Designing a minibinder for a Rhizoclosmatium globosum MSP domain-containing protein

Target, the MSP domain-containing protein: MTVNESITAPGYSPVTVDKAEIIYSSTAETQSFVIENTSNTMVFFKVQTTAADSYAVVPNMAFLVPKQSQNVHVTRAKQSGQPSSLRVGTIIVSDGSAADMDSVLIQWAEAKAALKARDGKDGEDSVDIKTSAPMMYIHRINVGENKSFNWFGKKG

Starting binder: MKYYLASAFLKIIRKSLSSDPDEDDGWKSPSANKSPEARKLLLELLEEYIESLESEIKSTKDRKRKKRLKRILKEAKKLKKELEEKFKKEE

Computed backbone of the complex, before any changes:
């Protein structure tokens, strides 16, 4: 049973995300999801969105050792009725030096560039992508608001 | 808690206080510093980490591991104090 499958490399993601949707009933409400590293590797994740001003996310990034879970809290920080989404991007961190944040961010950038090249239908792989760039696994969480909250005047 | 990730956790806390720059595709990580509720959650998360470190130090028999954990605990407490002062000024 798959609740939130990665949109990249479906079936191969090293993590699970336990919600595909968050529905807010008020602007100040905090909701949460759980990301779990189900693999035997270490991973690094970030929670990203194009509506970053509308949310506060705690933690917005983290490492997970094999089998570790993390509750991620999402507070709607800005009153807006606009639907939006969050993406949980995950990379497998190469080799046991996970504490070097600068190195991980370089790997993140390489994974993102590789993802962008493939998404753009560029079949031409750069040499670096084939040998060093990690795969980025992306899980989407759709964020919305309760419709009955918005439907107040008509339905009573 | 996994004690070998405790220093990485502190770096994550520091990074969570600001939004990442836009990447090519317009996606960025939202800052924890956007609401009083999120700032409170961040401090709670850090406090839970500190308590876990203290528990692990008490149960760890390996002297090298214990020493490393104590150093990380000191840094965690320092970070907590820094954040409390920062958030108080923003109130």
């Amino acid at each position: 049973m798959t609740v939130n499958e990665s949109i990249t490399a479906p079936g191969y993601s090293p993590v699970t995300v336990d919600k595909a949707e968050i529905i807010y009933s008020s602007t100040a409400e905090t909701q949460s999801f759980v990301i779990e590293n189900t693999s035997n590797t270490m991973v690094f994740f970030k929670v990203q969105t194009t509506a970053a001003d509308s949310y506060a996310v705690v933690p917005n990034m983290a490492f997970l050792v094999p089998k570790q879970s993390q509750n991620v809290h999402v507070t709607r920080a800005k009153q807006s009725g606009q639907p939006s989404s969050l993406r949980v991007g995950t990379i497998i961190v190469s080799d046991g030096s996970a504490a070097d944040m600068d190195s991980v961010l370089i790997q993140w950038a390489e994974a993102k560039a590789a993802l962008k090249a493939r998404d753009g239908k560029d079949g031409e792989d750069s040499v670096d992508i084939k040998t060093s760039a990690p795969m980025m696994y992306i899980h989407r969480i759709n964020v919305g608001e309760n419709k009955s909250f918005n439907w107040f005047g008509k339905k009573g | 808690m996994k004690y070998y990730l405790a220093s990485a956790f502190l770096k994550i806390i520091r990074k969570s206080l600001s939004s990442d720059p836009d990447e090519d595709d317009g996606w960025k990580s939202p800052s924890a510093n956007k609401s009083p509720e999120a700032r409170k959650l961040l401090l709670e998360l850090l406090e839970e980490y500190i308590e876990s470190l203290e528990s692990e130090i008490k149960s760890t028999k390996d002297r090298k591991r214990k020493k490393r954990l104590k150093r990380i605990l000191k840094e965690a407490k320092k970070l907590k104090k820094e954040l409390e002062e920062k958030f108080k000024k923003e109130e």

The site includes hydrophobic target residues (V58, M61, F63, M101), exposed backbone around T49 and basic side chains (K46, R87, K112, K116). The 91-residue binder meets it with two helices and the loop between them. All structures and binding effects here are computed, not measured. Each design is compared with the parent sequence, the best so far, and its mutations carry forward only if it improves on that parent.

Q: True or false: K to Y at position 15, D to E at 20 and L to K at 42 would cost the binder some binding?

A: True; the predicted loss is large. Binder Y15 rests against target M61 and L105, but position 20 loses its salt bridge to target K46. Binder K42 puts a charge beside hydrophobic target V58, which may also hurt.

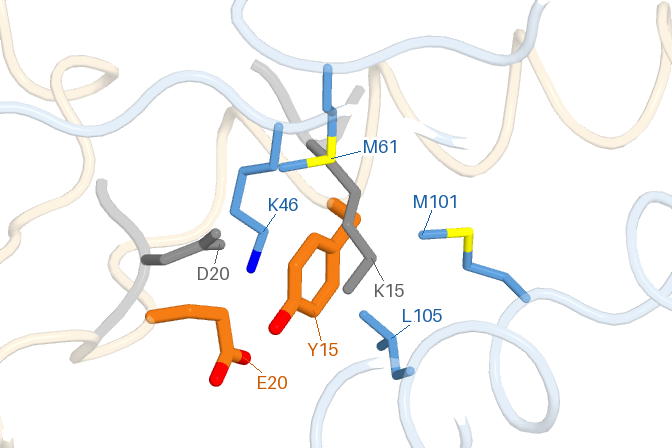
Positions 15 (K to Y) and 20 (D to E), old side chains gray and new orange, with target K46, M61 and L105 in blue. Here and below, any dashes link polar atoms that lie close in one sampled model; the discussion ignores those that don't recur across predictions.

Q: How does a design with W to K at position 27, E to K at 37 and L to Y at 45 compare with the parent sequence?

A: It probably outperforms the parent, and replaces it. Binder K37 reaches target T30, while Y45 keeps leucine's contact with target P59. Binder K27 loses some of tryptophan's packing and sits near the like charge of target R87, so not every mutation need be helping.

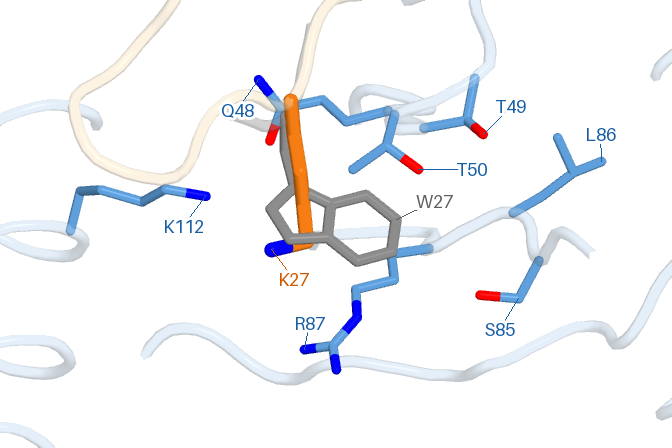
W to K at position 27, with target Q48, T49, T50 and R87.

Q: With Y to F at position 4, A to L at 8 and K to A at 34, would the complex be more or less stable?

A: Less stable, by prediction. Binder L8 adds packing around target M101, but position 4 lets go of target M42 and F63, and A34 cannot form lysine's salt bridge to target D53. These losses may outweigh the gain.

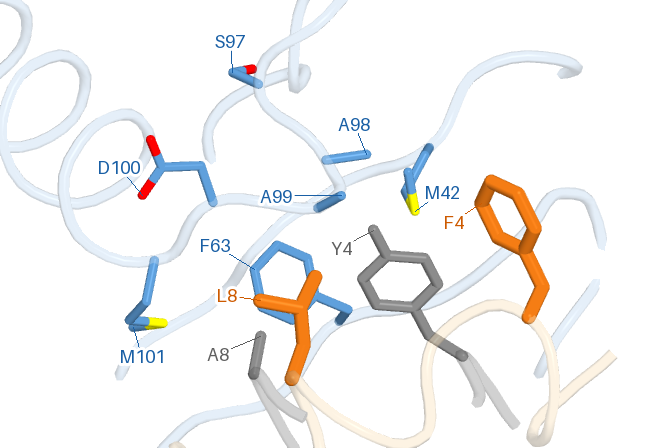
Positions 8 (A to L) and 4 (Y to F), with target M42, F63 and M101.

Q: What is the predicted effect on binding of K to S at position 11, I to A at 12 and K to A at 34?

A: Negative. Binder S11 still touches target M101, but A12 keeps only target M61 from isoleucine's hydrophobic patch. The salt bridge to target D53 disappears again, and either loss could matter.

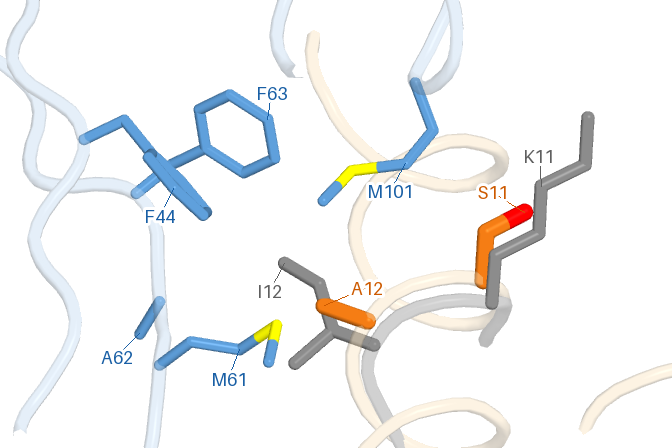
Positions 12 (I to A) and 11 (K to S), with target M61, F63 and M101.

Q: Were the binder to carry K to H at position 2, S to F at 29 and S to W at 31, how would it fare?

A: Likely far worse than the parent sequence. Binder F29 lies against target K46, N60 and M61, but lacks the hydroxyl that hydrogen-bonds to target N60 and the V47 backbone. A ring may suit this polar spot poorly. Binder H2 and W31 only graze the target.

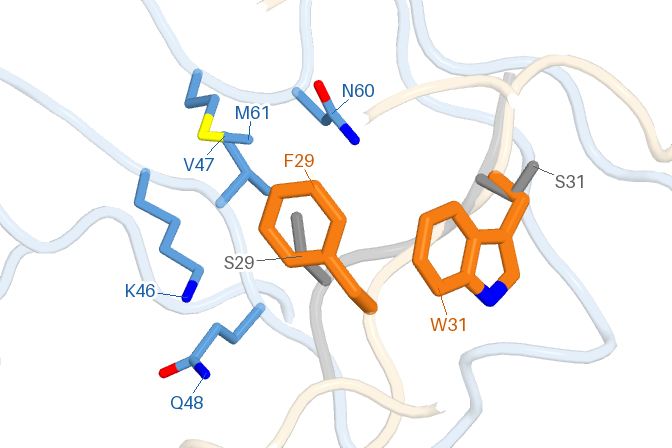
Positions 29 (S to F) and 31 (S to W), with target K46, V47 and N60.

Q: Is binding diminished by K to W at position 11, D to K at 25 and A to E at 32?

A: Yes, predicted binding falls sharply. Binder W11 and E32 add contacts, but positions 24 and 25 lose their salt bridges to target K116 and K112. Reversing a charge beside those lysines is a plausible cost.

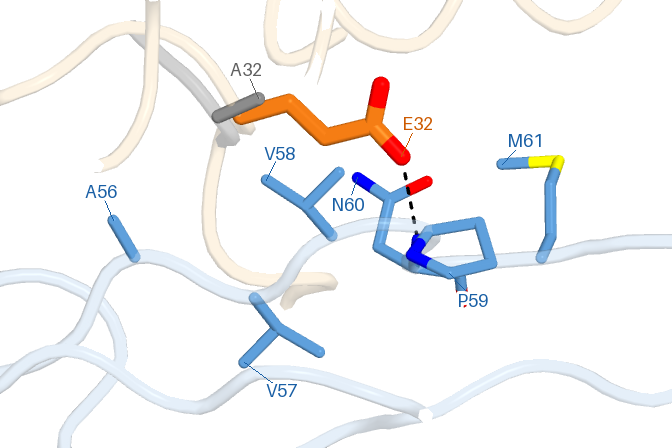
A to E at position 32, with target V58, P59 and N60.

Q: True or false: K to A at position 11, D to S at 20 and S to E at 29 would weaken binding?

A: False; predicted binding stays about level, and the parent stands. Binder position 20 gives up its salt bridge to target K46, while E29 forms one with the same lysine and hydrogen-bonds to target Q48, possibly compensating.

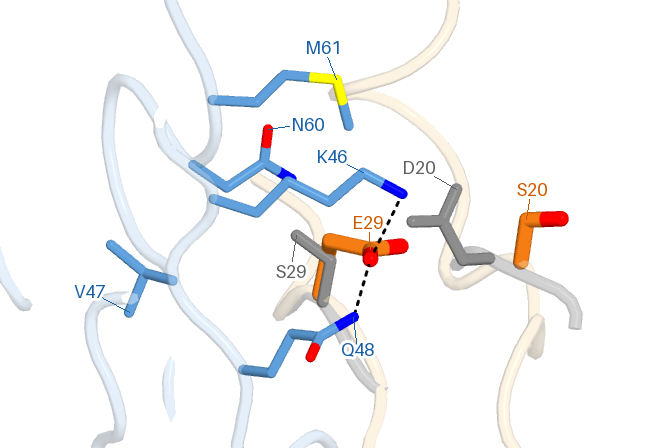
Positions 29 (S to E) and 20 (D to S), with target K46 and Q48.

Q: How does a design with K to E at position 15, K to R at 34 and Y to N at 45 measure up?

A: It probably falls far below the parent sequence. Its placement on the target is too uncertain for contacts to explain why. In the parent, these positions touch target M61, D53 and P59, respectively.

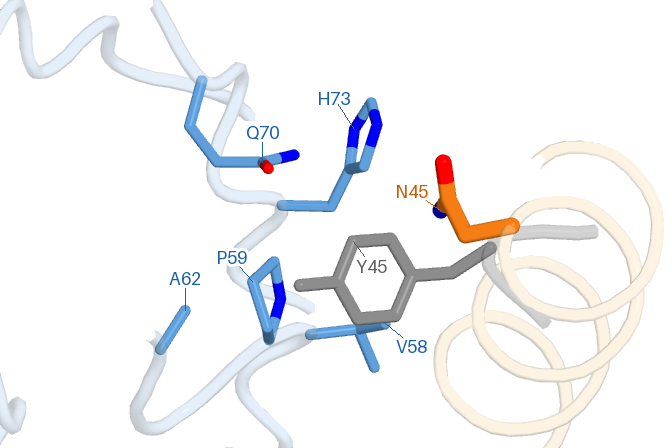
Y to N at position 45, overlaid on the parent's pose, with target V58, P59 and Q70.

Q: Would S to Q at position 16, P to V at 30 and S to H at 31 make the complex more or less stable?

A: Much less stable, as modelled. Binder Q16 gains hydrogen bonds to target N60 and M61, but position 30 loses target T49, and other loop residues lose polar contacts. Proline's rigid ring may help hold this loop in shape.

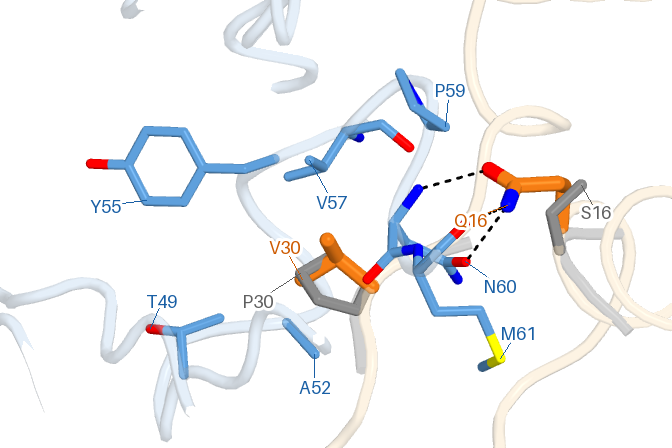
Positions 30 (P to V) and 16 (S to Q), with target T49, A52 and N60.

Q: How do L to Q at position 5, I to A at 12 and S to R at 29 affect predicted binding?

A: Positively, and this becomes the parent sequence. Binder R29 lies along target K46 and M61 and hydrogen-bonds to N60, while binder Q5 reaches target A99. Binder A12 touches less than isoleucine, but F9 now meets target F63 and V65, perhaps because the helix can settle differently. The gain comes despite lost salt bridges from binder D24 and D25.

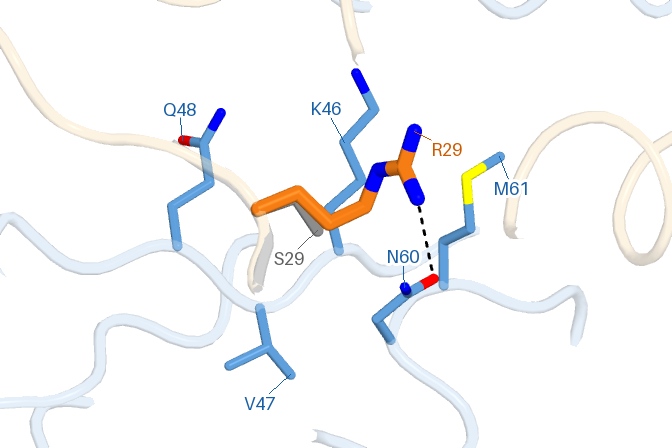
S to R at position 29, with target K46, N60 and M61.

Q: How would the binder fare with Y to H at position 4, A to L at 12 and R to Y at 29?

A: Likely far worse than the parent sequence. No reliable bound arrangement emerges, so the new contacts are unknown. An aromatic residue at binder position 29 again accompanies a large drop, though the other mutations may contribute.

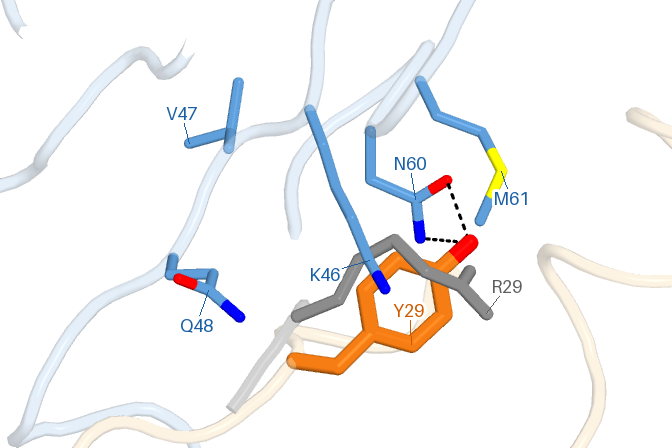
R to Y at position 29, with target K46, N60 and M61.

Q: Is binding diminished with Q to G at position 5, A to F at 8 and K to Y at 28?

A: Yes, it is predicted to weaken. Binder F8 reaches target F44, M101 and V104, but binder F9 and A12 both lose target F63, suggesting that the ring displaces its neighbours. Binder Y28 keeps the backbone hydrogen bond to target T49.

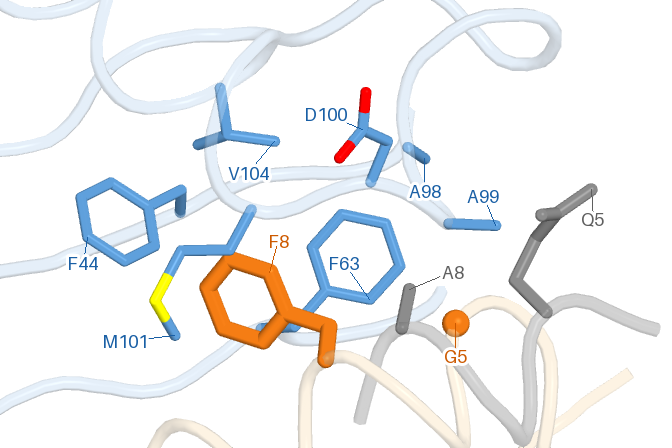
Positions 8 (A to F) and 5 (Q to G), with target F44, F63 and M101.

Q: True or false: Q to I at position 5, A to F at 12 and S to A at 16 would cost binding?

A: True; computed binding drops steeply. Binder F12 finds a broad hydrophobic patch, but the binder shifts, separating its A8 from target F63 and its F9 from target V65. Position 16 also loses its hydrogen bond to target N60. The ring may be too bulky for the parent's arrangement.

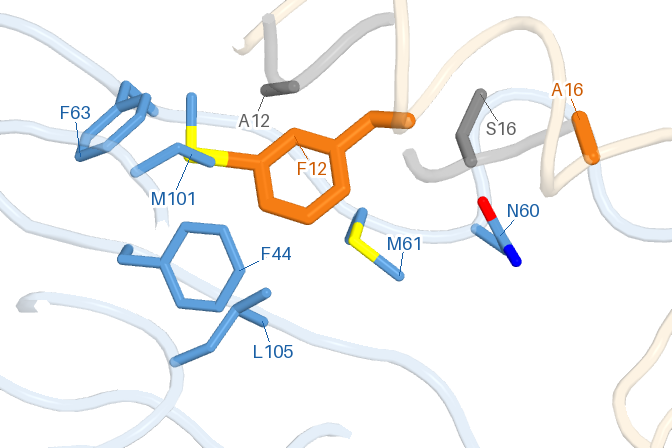
Positions 12 (A to F) and 16 (S to A), with target N60, M61 and F63.

Q: How does a design with A to V at position 8, D to E at 22 and P to N at 30 compare with the parent sequence?

A: It probably underperforms by a wide margin. Binder E22 gains salt bridges to target K46 and K112, yet the binder moves, and its F9 and A12 leave target F63. Losing proline may again unsettle the loop.

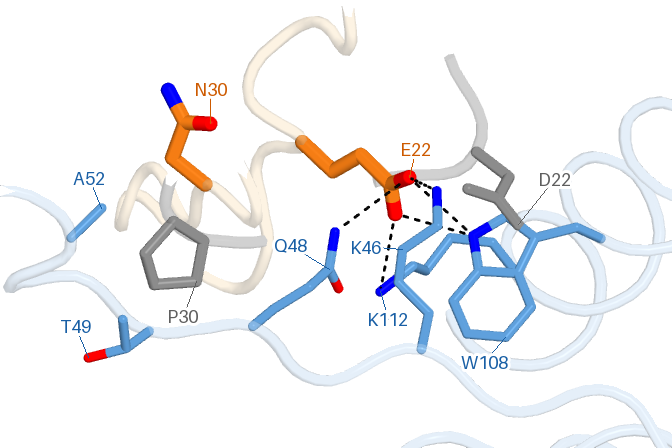
Positions 30 (P to N) and 22 (D to E), the parent overlaid on the new pose, with target K46, T49 and K112.

Q: If Y to F at position 4, A to L at 8 and L to M at 42 went in, would the complex be more or less stable?

A: More stable, by prediction, and all three are kept. Binder L8 extends from target F63 to D100 and M101, binder M42 stays on target V58, and F4 loses tyrosine's hydrogen bond to target D95. The same mutations at 4 and 8 appear in an earlier, losing design, so that setback may reflect its loss of binder K34 or its different parent.

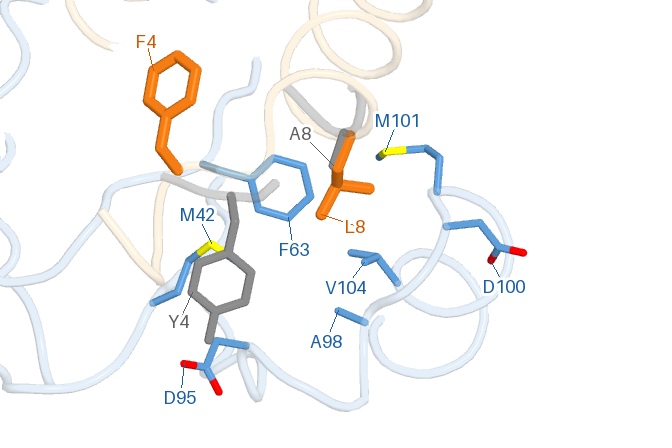
Positions 8 (A to L) and 4 (Y to F), with target F63, D95 and M101.

This last design is the best overall, predicted to be far better than the start, with a confidently modelled interface: MKYFQASLFLKAIRKSLSSDPDEDDGKKRPSANKSPKARKLMLEYLEEYIESLESEIKSTKDRKRKKRLKRILKEAKKLKKELEEKFKKEE

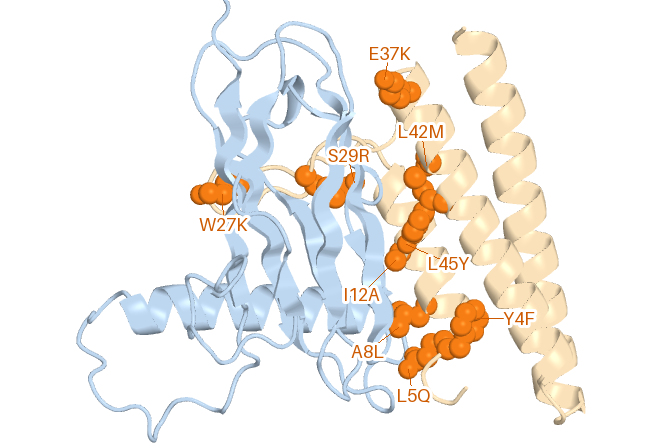
The final complex, target pale blue and binder pale orange, with side chains that differ from the start as orange spheres.

Because the mutations come in groups, what this target wants at any one position is an inference. On the binder's first helix, the predictions favor L8, F9 and a small A12 together around target F63, with K15 against target M61. On the second, they favor hydrophobic residues at 41 and 42 against target V58, and Y45 over target P59.

In the binder's loop, they favor a polar side chain at 29, proline at 30 and lysine at 34 near target D53. Backbone hydrogen bonds join binder positions 28 and 31 to target T49 and V57, while acidic D22 and D24 face target K46 and K112.

The predictions disfavor designs with aromatic rings at binder positions 8, 12 or 29, lysine at 25 or 42, or replacements for K15, P30 or K34. Extra contacts at one position often fail to pay when others are lost.